# Design review: a minibinder against a clostridial DUF4879 protein

The target is a DUF4879 domain-containing protein from Clostridia.

Target sequence: MTVGSVSFAAPAAPLTDVMVYAVGSEQYGQYEYLDYDQIRTVEDHGGDPFYIVTADYGYSRQSSRIAKLNGIKLDYIGTEDIDTNGDSIVDVFLHYWDASGQTGGEFTYQATSENAPWNTYSDSIIIR

Starting binder: QKFFKYIRKYGDGSVYLLEAGNYKIVFIVVDGDLYVIAIFSSKISEEEILKLIPLHVHRFFKRRRRQQ

Predicted structure:
Amino acid sequence: MTVGSVSFAAPAAPLTDVMVYAVGSEQYGQYEYLDYDQIRTVEDHGGDPFYIVTADYGYSRQSSRIAKLNGIKLDYIGTEDIDTNGDSIVDVFLHYWDASGQTGGEFTYQATSENAPWNTYSDSIIIR
Amino acid sequence: QKFFKYIRKYGDGSVYLLEAGNYKIVFIVVDGDLYVIAIFSSKISEEEILKLIPLHVHRFFKRRRRQQ
Repeated sequence: MTVGSVSFAAPAAPLTDVMVYAVGSEQYGQYEYLDYDQIRTVEDHGGDPFYIVTADYGYSRQSSRIAKLNGIKLDYIGTEDIDTNGDSIVDVFLHYWDASGQTGGEFTYQATSENAPWNTYSDSIIIR
Repeated sequence: QKFFKYIRKYGDGSVYLLEAGNYKIVFIVVDGDLYVIAIFSSKISEEEILKLIPLHVHRFFKRRRRQQ
């Protein structure tokens, strides 16, 4: 990298919403993909493995991403970058959370935008 | 040939997948009006597209609510 080079990258897109995207578990045997306004899973979930997937529309601050099942914080596993429009611009981030060994309950997720206006968004679901 | 396939209902919208030439096109019908919500290369599998549909549906209804 040359010392004299200055580049102004466009700011990362602000976070504009989050959603609980999918729940996958041993008990169901596959992922259940959720409607954006769904309040409860259709299927029963639990066991090992048991993963919950959240979607960020835009960039959130890593330390602000909080996923809980029954009020207990879940460990972060990883992120999948999604180009939902096929235009080579990543616009959604799927975050994977580890609930393995647990059973259903109330799942909550929140995240705060990395960039202005720094809004916090949340979503939740009752996992059967 | 053109094939379209009902996928499922999301809230007030019924979602379909149309294969047309080199593209797979996702559209939603709400109150009798048709909206294209995603267009994919035919190289992308239907299985992969089905996983992405909820993300497009969410964005569609969010934008629709802001316009009301």

Every structure and outcome here reflects a computed prediction of the interface, not a laboratory measurement.

## P54F

Replacing P54 in the binder's helix with phenylalanine ranks lower than the starting design, which remains the incumbent. A compact, rigid residue becomes a bulky aromatic one, but neither design is placed reliably on the target, so contacts cannot explain the loss.

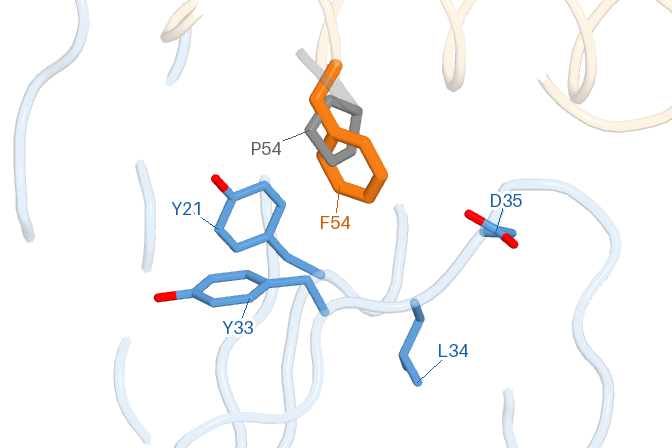
P54F with target Y21, Y33, L34 and D35, showing the old side chain in gray, the new one in orange and the target's residues in blue. These views use one predicted model apiece and draw its polar contacts as dashes; only those that persist from model to model count as bonds in the text.

## H56N

The helix mutation H56N ranks higher and is carried forward. The binder, previously without a dependable position, now has one in which N56 rests against target T84 and hydrogen-bonds to both its backbone and its side chain. A short amide that can donate and accept hydrogen bonds probably fits this polar loop better than the histidine ring does.

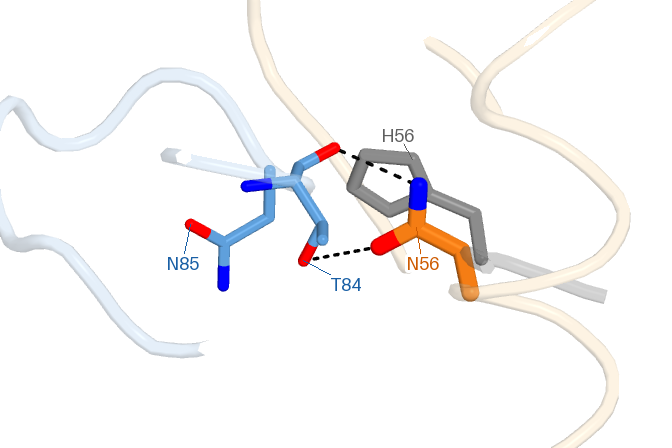
H56N beside target T84 and N85.

## F61M

F61M, further along the helix, is a predicted gain and joins H56N in the incumbent. Both side chains lie against target Y36, and flexible methionine may adapt to that ring more easily than phenylalanine. The contacts do not establish this, since the only difference is that binder L55 stops packing against target Y57.

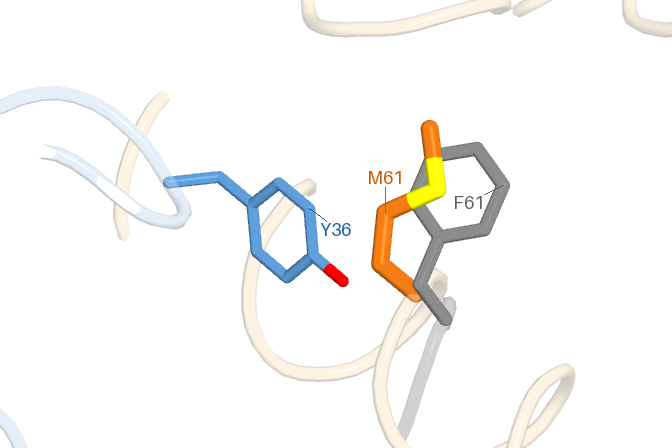
F61M with target Y36.

## R59K

With R59K in the helix, the design ranks worse than the incumbent. Binder R59 lies against target Y57, hydrogen-bonds to target T84 and forms a salt bridge with target D91. Lysine preserves the polar interactions but loses the tyrosine contact, suggesting that arginine's longer, flat-ended side chain contributes something beyond charge.

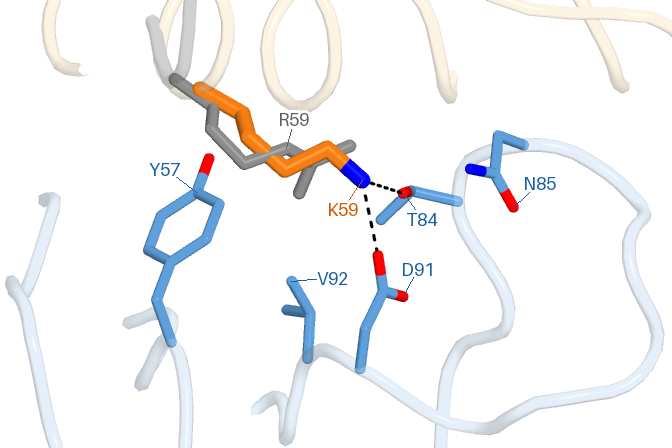
R59K among target Y57, T84, N85, D91 and V92.

## R59L

Leucine at the same position comes out far behind in the prediction. It keeps the contact with target Y57 but cannot make the hydrogen bond to T84 or the salt bridge to D91. Set beside the lysine variant, this implies that the polar interactions matter more than the packing. Arginine supplies both and stays.

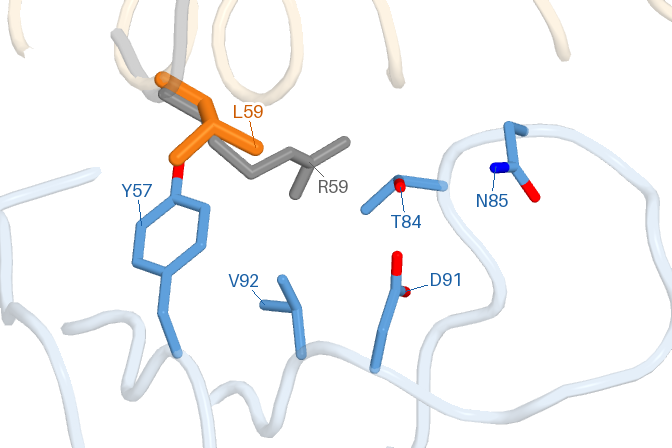
R59L among target Y57, T84, N85, D91 and V92.

## K51R

K51R, in the helix, is predicted to improve binding and becomes part of the incumbent. Arginine retains lysine's backbone hydrogen bond to target Y21 and its contact with target Y33, and adds a salt bridge to target E80.

The surrounding interface shifts too. Binder L52 meets target I82 and binder L55 meets target L94, while binder strand residues A38, I39 and F40 lose their contacts with target N85. The gain could come from the charge pair, the added hydrophobic packing or both.

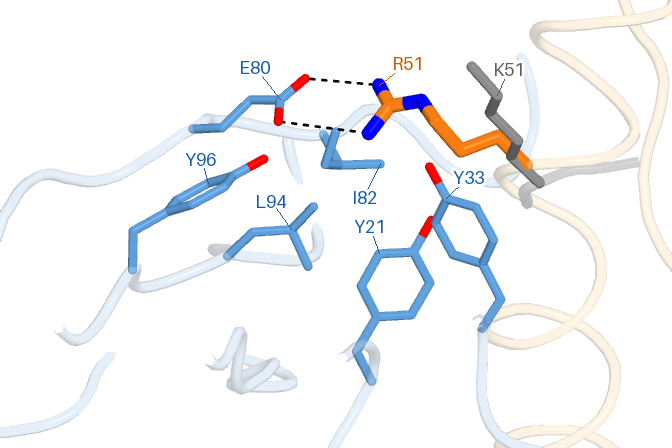
K51R with target Y21, Y33, E80, I82, L94 and Y96.

## L55A

Shortening helix residue L55 to alanine brings a large predicted loss, so leucine is kept. It nestles among target Y21, T84, V92 and L94, with a backbone hydrogen bond to target Y57. Alanine still touches Y21 and T84 but no longer reaches V92 or L94, and its backbone bonds to Y21 instead.

Elsewhere, binder R59 loses target Y57, binder Y10 loses target Y36, and binder R8 gives up its salt bridge to target D35. New contacts from binder R8, G11 and P54 do not compensate. Leucine probably fills a hydrophobic hollow that helps seat the whole binder.

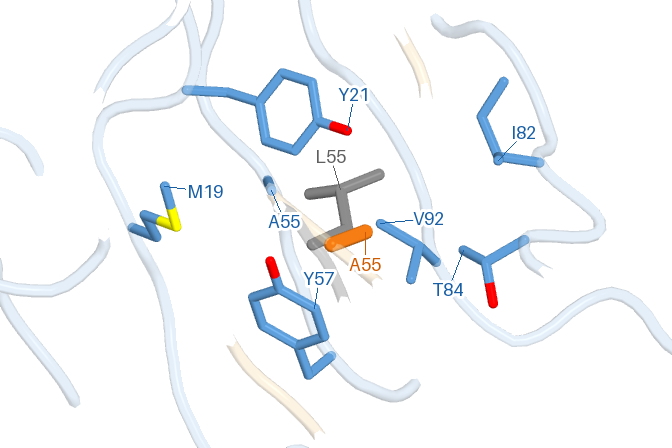
Binder mutation L55A with target M19, Y21, A55, Y57, I82, T84 and V92.

## H58L

H58L ranks far lower and is dropped. From the helix, H58 hydrogen-bonds to target D17 while sitting among target M19, Y36 and Y57. With leucine there, the binder can no longer be placed with confidence. The site appears to suit a ring that combines packing with hydrogen bonding, and leucine can offer only the packing.

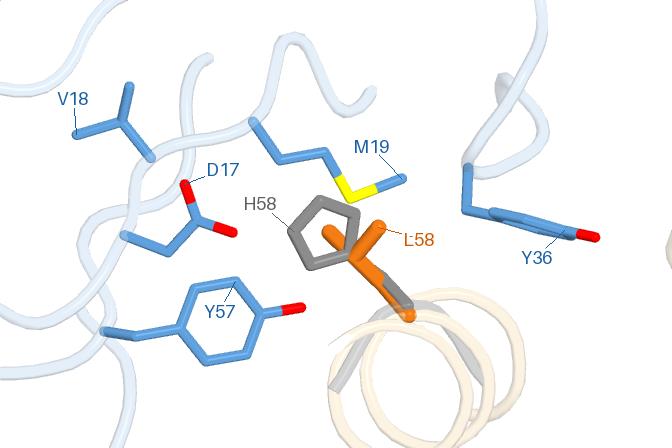
H58L, overlaid on the earlier design's pose, with target D17, V18, M19, Y36 and Y57.

## R51V

R51V ranks about level with the incumbent, which keeps its arginine. Valine preserves the backbone hydrogen bond to target Y21 and the contact with Y33, but loses the E80 salt bridge. Binder L52 also leaves target I82, while binder A38 and F40 return to target N85 and binder N56 regains a hydrogen bond to target T84. The salt bridge therefore looks dispensable, perhaps because these loop contacts offset its loss.

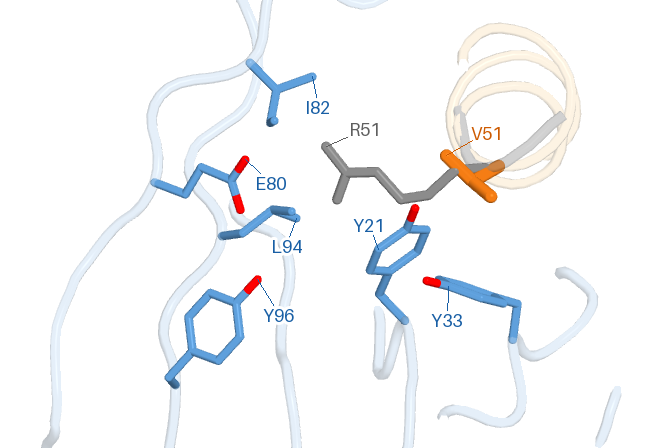
R51V with target Y21, Y33, E80, I82, L94 and Y96.

## P54E

P54E is predicted to impair binding severely. Proline only grazes target M19, Y21, Y33, L34 and Y57, whereas glutamate presses against Y33 and brings a negative charge near target D35. Repulsion is a plausible cause, and contacts gained between binder A38 and F40 and target N85 do not rescue the variant. Because uncharged phenylalanine also loses in the starting design, proline's compact shape may matter as well. Proline stays.

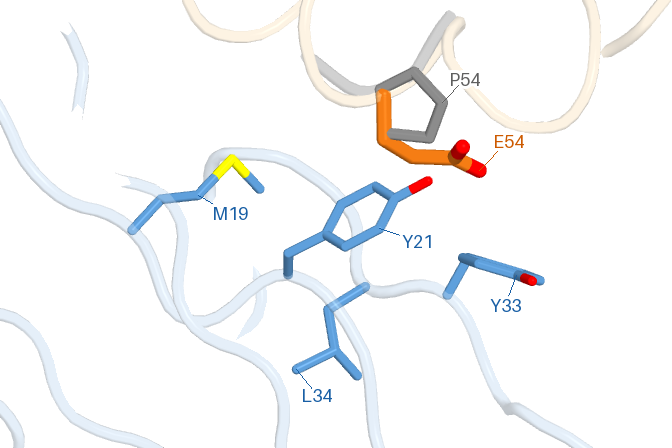
P54E with target M19, Y21, Y33 and L34.

## R51E

Reversing the charge at binder position 51 ranks far worse, and the incumbent stands. Like valine, glutamate keeps the contacts with target Y21 and Y33, while the E80 salt bridge and the contact between binder L52 and target I82 disappear. Since valine is tolerated, those losses alone are an unlikely explanation. An acid near target E80 is probably unfavorable, and this variant gains no offsetting loop contacts.

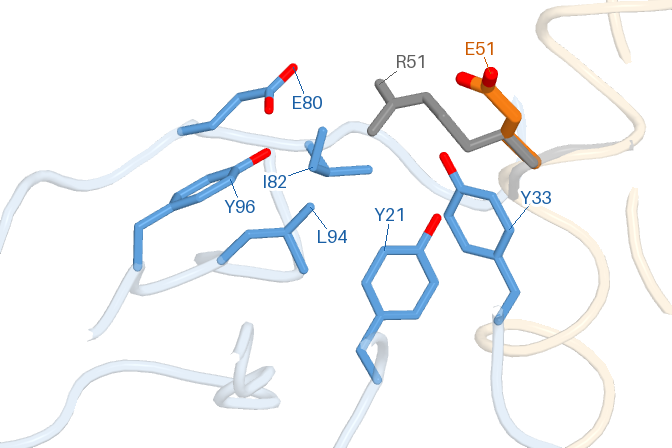
R51E with target Y21, Y33, E80, I82, L94 and Y96.

## D12R

D12R, in a binder loop, leaves the ranking essentially unchanged and is not adopted. Aspartate makes no consistent contact with the target, and arginine merely brushes target Y36. The position seems too peripheral for its charge to matter.

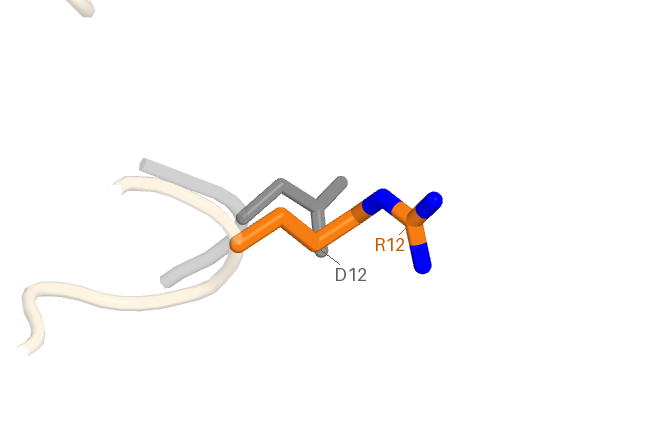
D12R, with no target residue near enough to draw.

## N56I

The helix variant N56I falls behind the incumbent. Asparagine sits against target T84 and hydrogen-bonds to its backbone, whereas isoleucine cannot make that bond and hardly reaches the residue. New contacts from binder D12 to target Y36 and from binder P54 to target Y21 do not make up the difference. Asparagine stays, and its lead over both histidine and isoleucine suggests a preference for a small polar side chain.

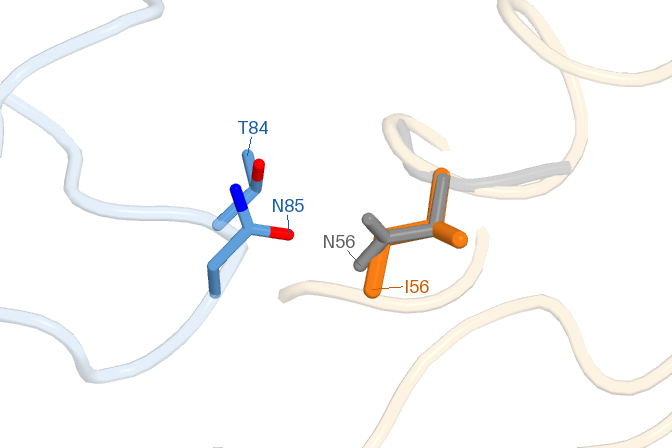
N56I beside target T84 and N85.

## I53L

I53L comes out ahead in the prediction and gives the new incumbent. Neither side chain at this helix position engages the target consistently, yet binder A38 and F40 regain target N85, and binder P54 settles against target Y21. The effect is presumably indirect. Leucine is generally more comfortable in a helix than β-branched isoleucine, and it may adjust how the helix sits within the binder.

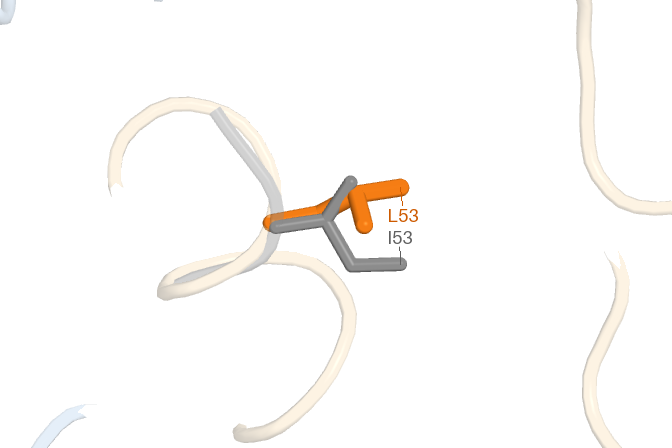
I53L, with no target residue close enough to show.

## V36I

V36I, in a binder strand, makes no appreciable difference to the ranking, and valine is retained. Neither residue holds a contact with the target, and the binder apparently accommodates the extra carbon.

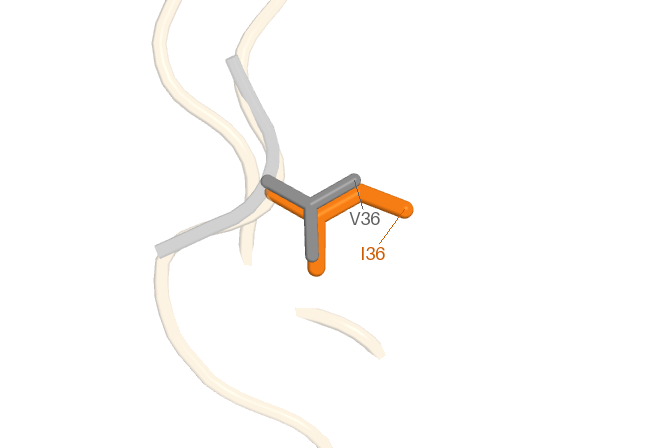
Binder mutation V36I, with no target residue within drawing range.

## F27Y

The F27Y variant roughly ties with the incumbent and is set aside. This binder strand position has no lasting target contact with either ring, so the added hydroxyl seems to offer the interface nothing.

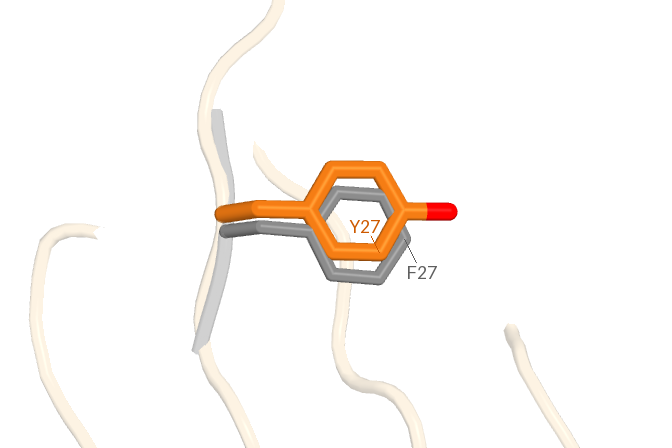
F27Y, with no target residue near enough to appear.

## G11K

G11K, in a binder loop, is a predicted loss, so glycine stays. Glycine lightly touches target Y36 and D37, while lysine only skims Y36. Neighboring binder D12 gains hydrogen bonds to target Y36, so the contacts do not readily explain the result. The loop may depend on glycine's backbone freedom.

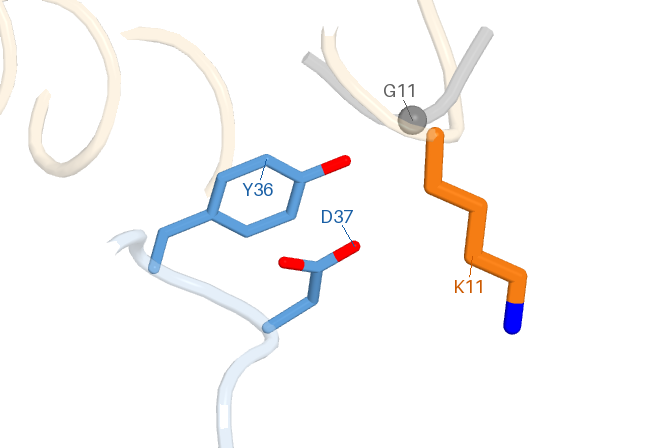
G11K with target Y36 and D37.

## K51R+I53L+H56N+F61M

The best design overall carries K51R+I53L+H56N+F61M. It ranks far higher than the start and has a confidently predicted interface.

Final binder: QKFFKYIRKYGDGSVYLLEAGNYKIVFIVVDGDLYVIAIFSSKISEEEILRLLPLNVHRFMKRRRRQQ

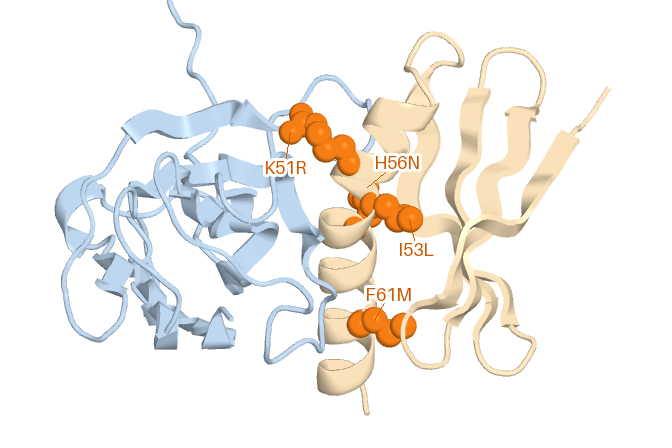
The final complex, with the target in pale blue, the binder in pale orange and the side chains that differ from the start as orange spheres.

The predictions favor a binder helix anchored by L55, H58 and R59. Position 55 needs a hydrophobic side chain long enough to reach target V92 and L94. Position 58 favors histidine, which bonds to target D17 amid M19, Y36 and Y57. Position 59 favors arginine, which engages target D91, T84 and Y57 together.

Around these anchors, the preferred binder residues are asparagine at 56 for target T84, methionine at 61 for target Y36, proline at 54 against target Y21, and leucine at 53 in an apparently supporting role. Position 51 accepts arginine or valine. Other final contacts are untested by mutation: binder R8 and Y10 meet target D35, binder Y10 and V57 meet target Y36, and binder A38 and F40 lie along the target loop around N85.

Above all, the predictions argue against glutamate at binder positions 51 and 54, near target E80 and D35, against shrinking L55, and against exchanging the polar side chains at 58 and 59 for hydrophobic ones. Isoleucine at 56, phenylalanine at 54 and lysine at 59 or 11 also rank lower, while the mutations tried at 12, 27 and 36 make little difference.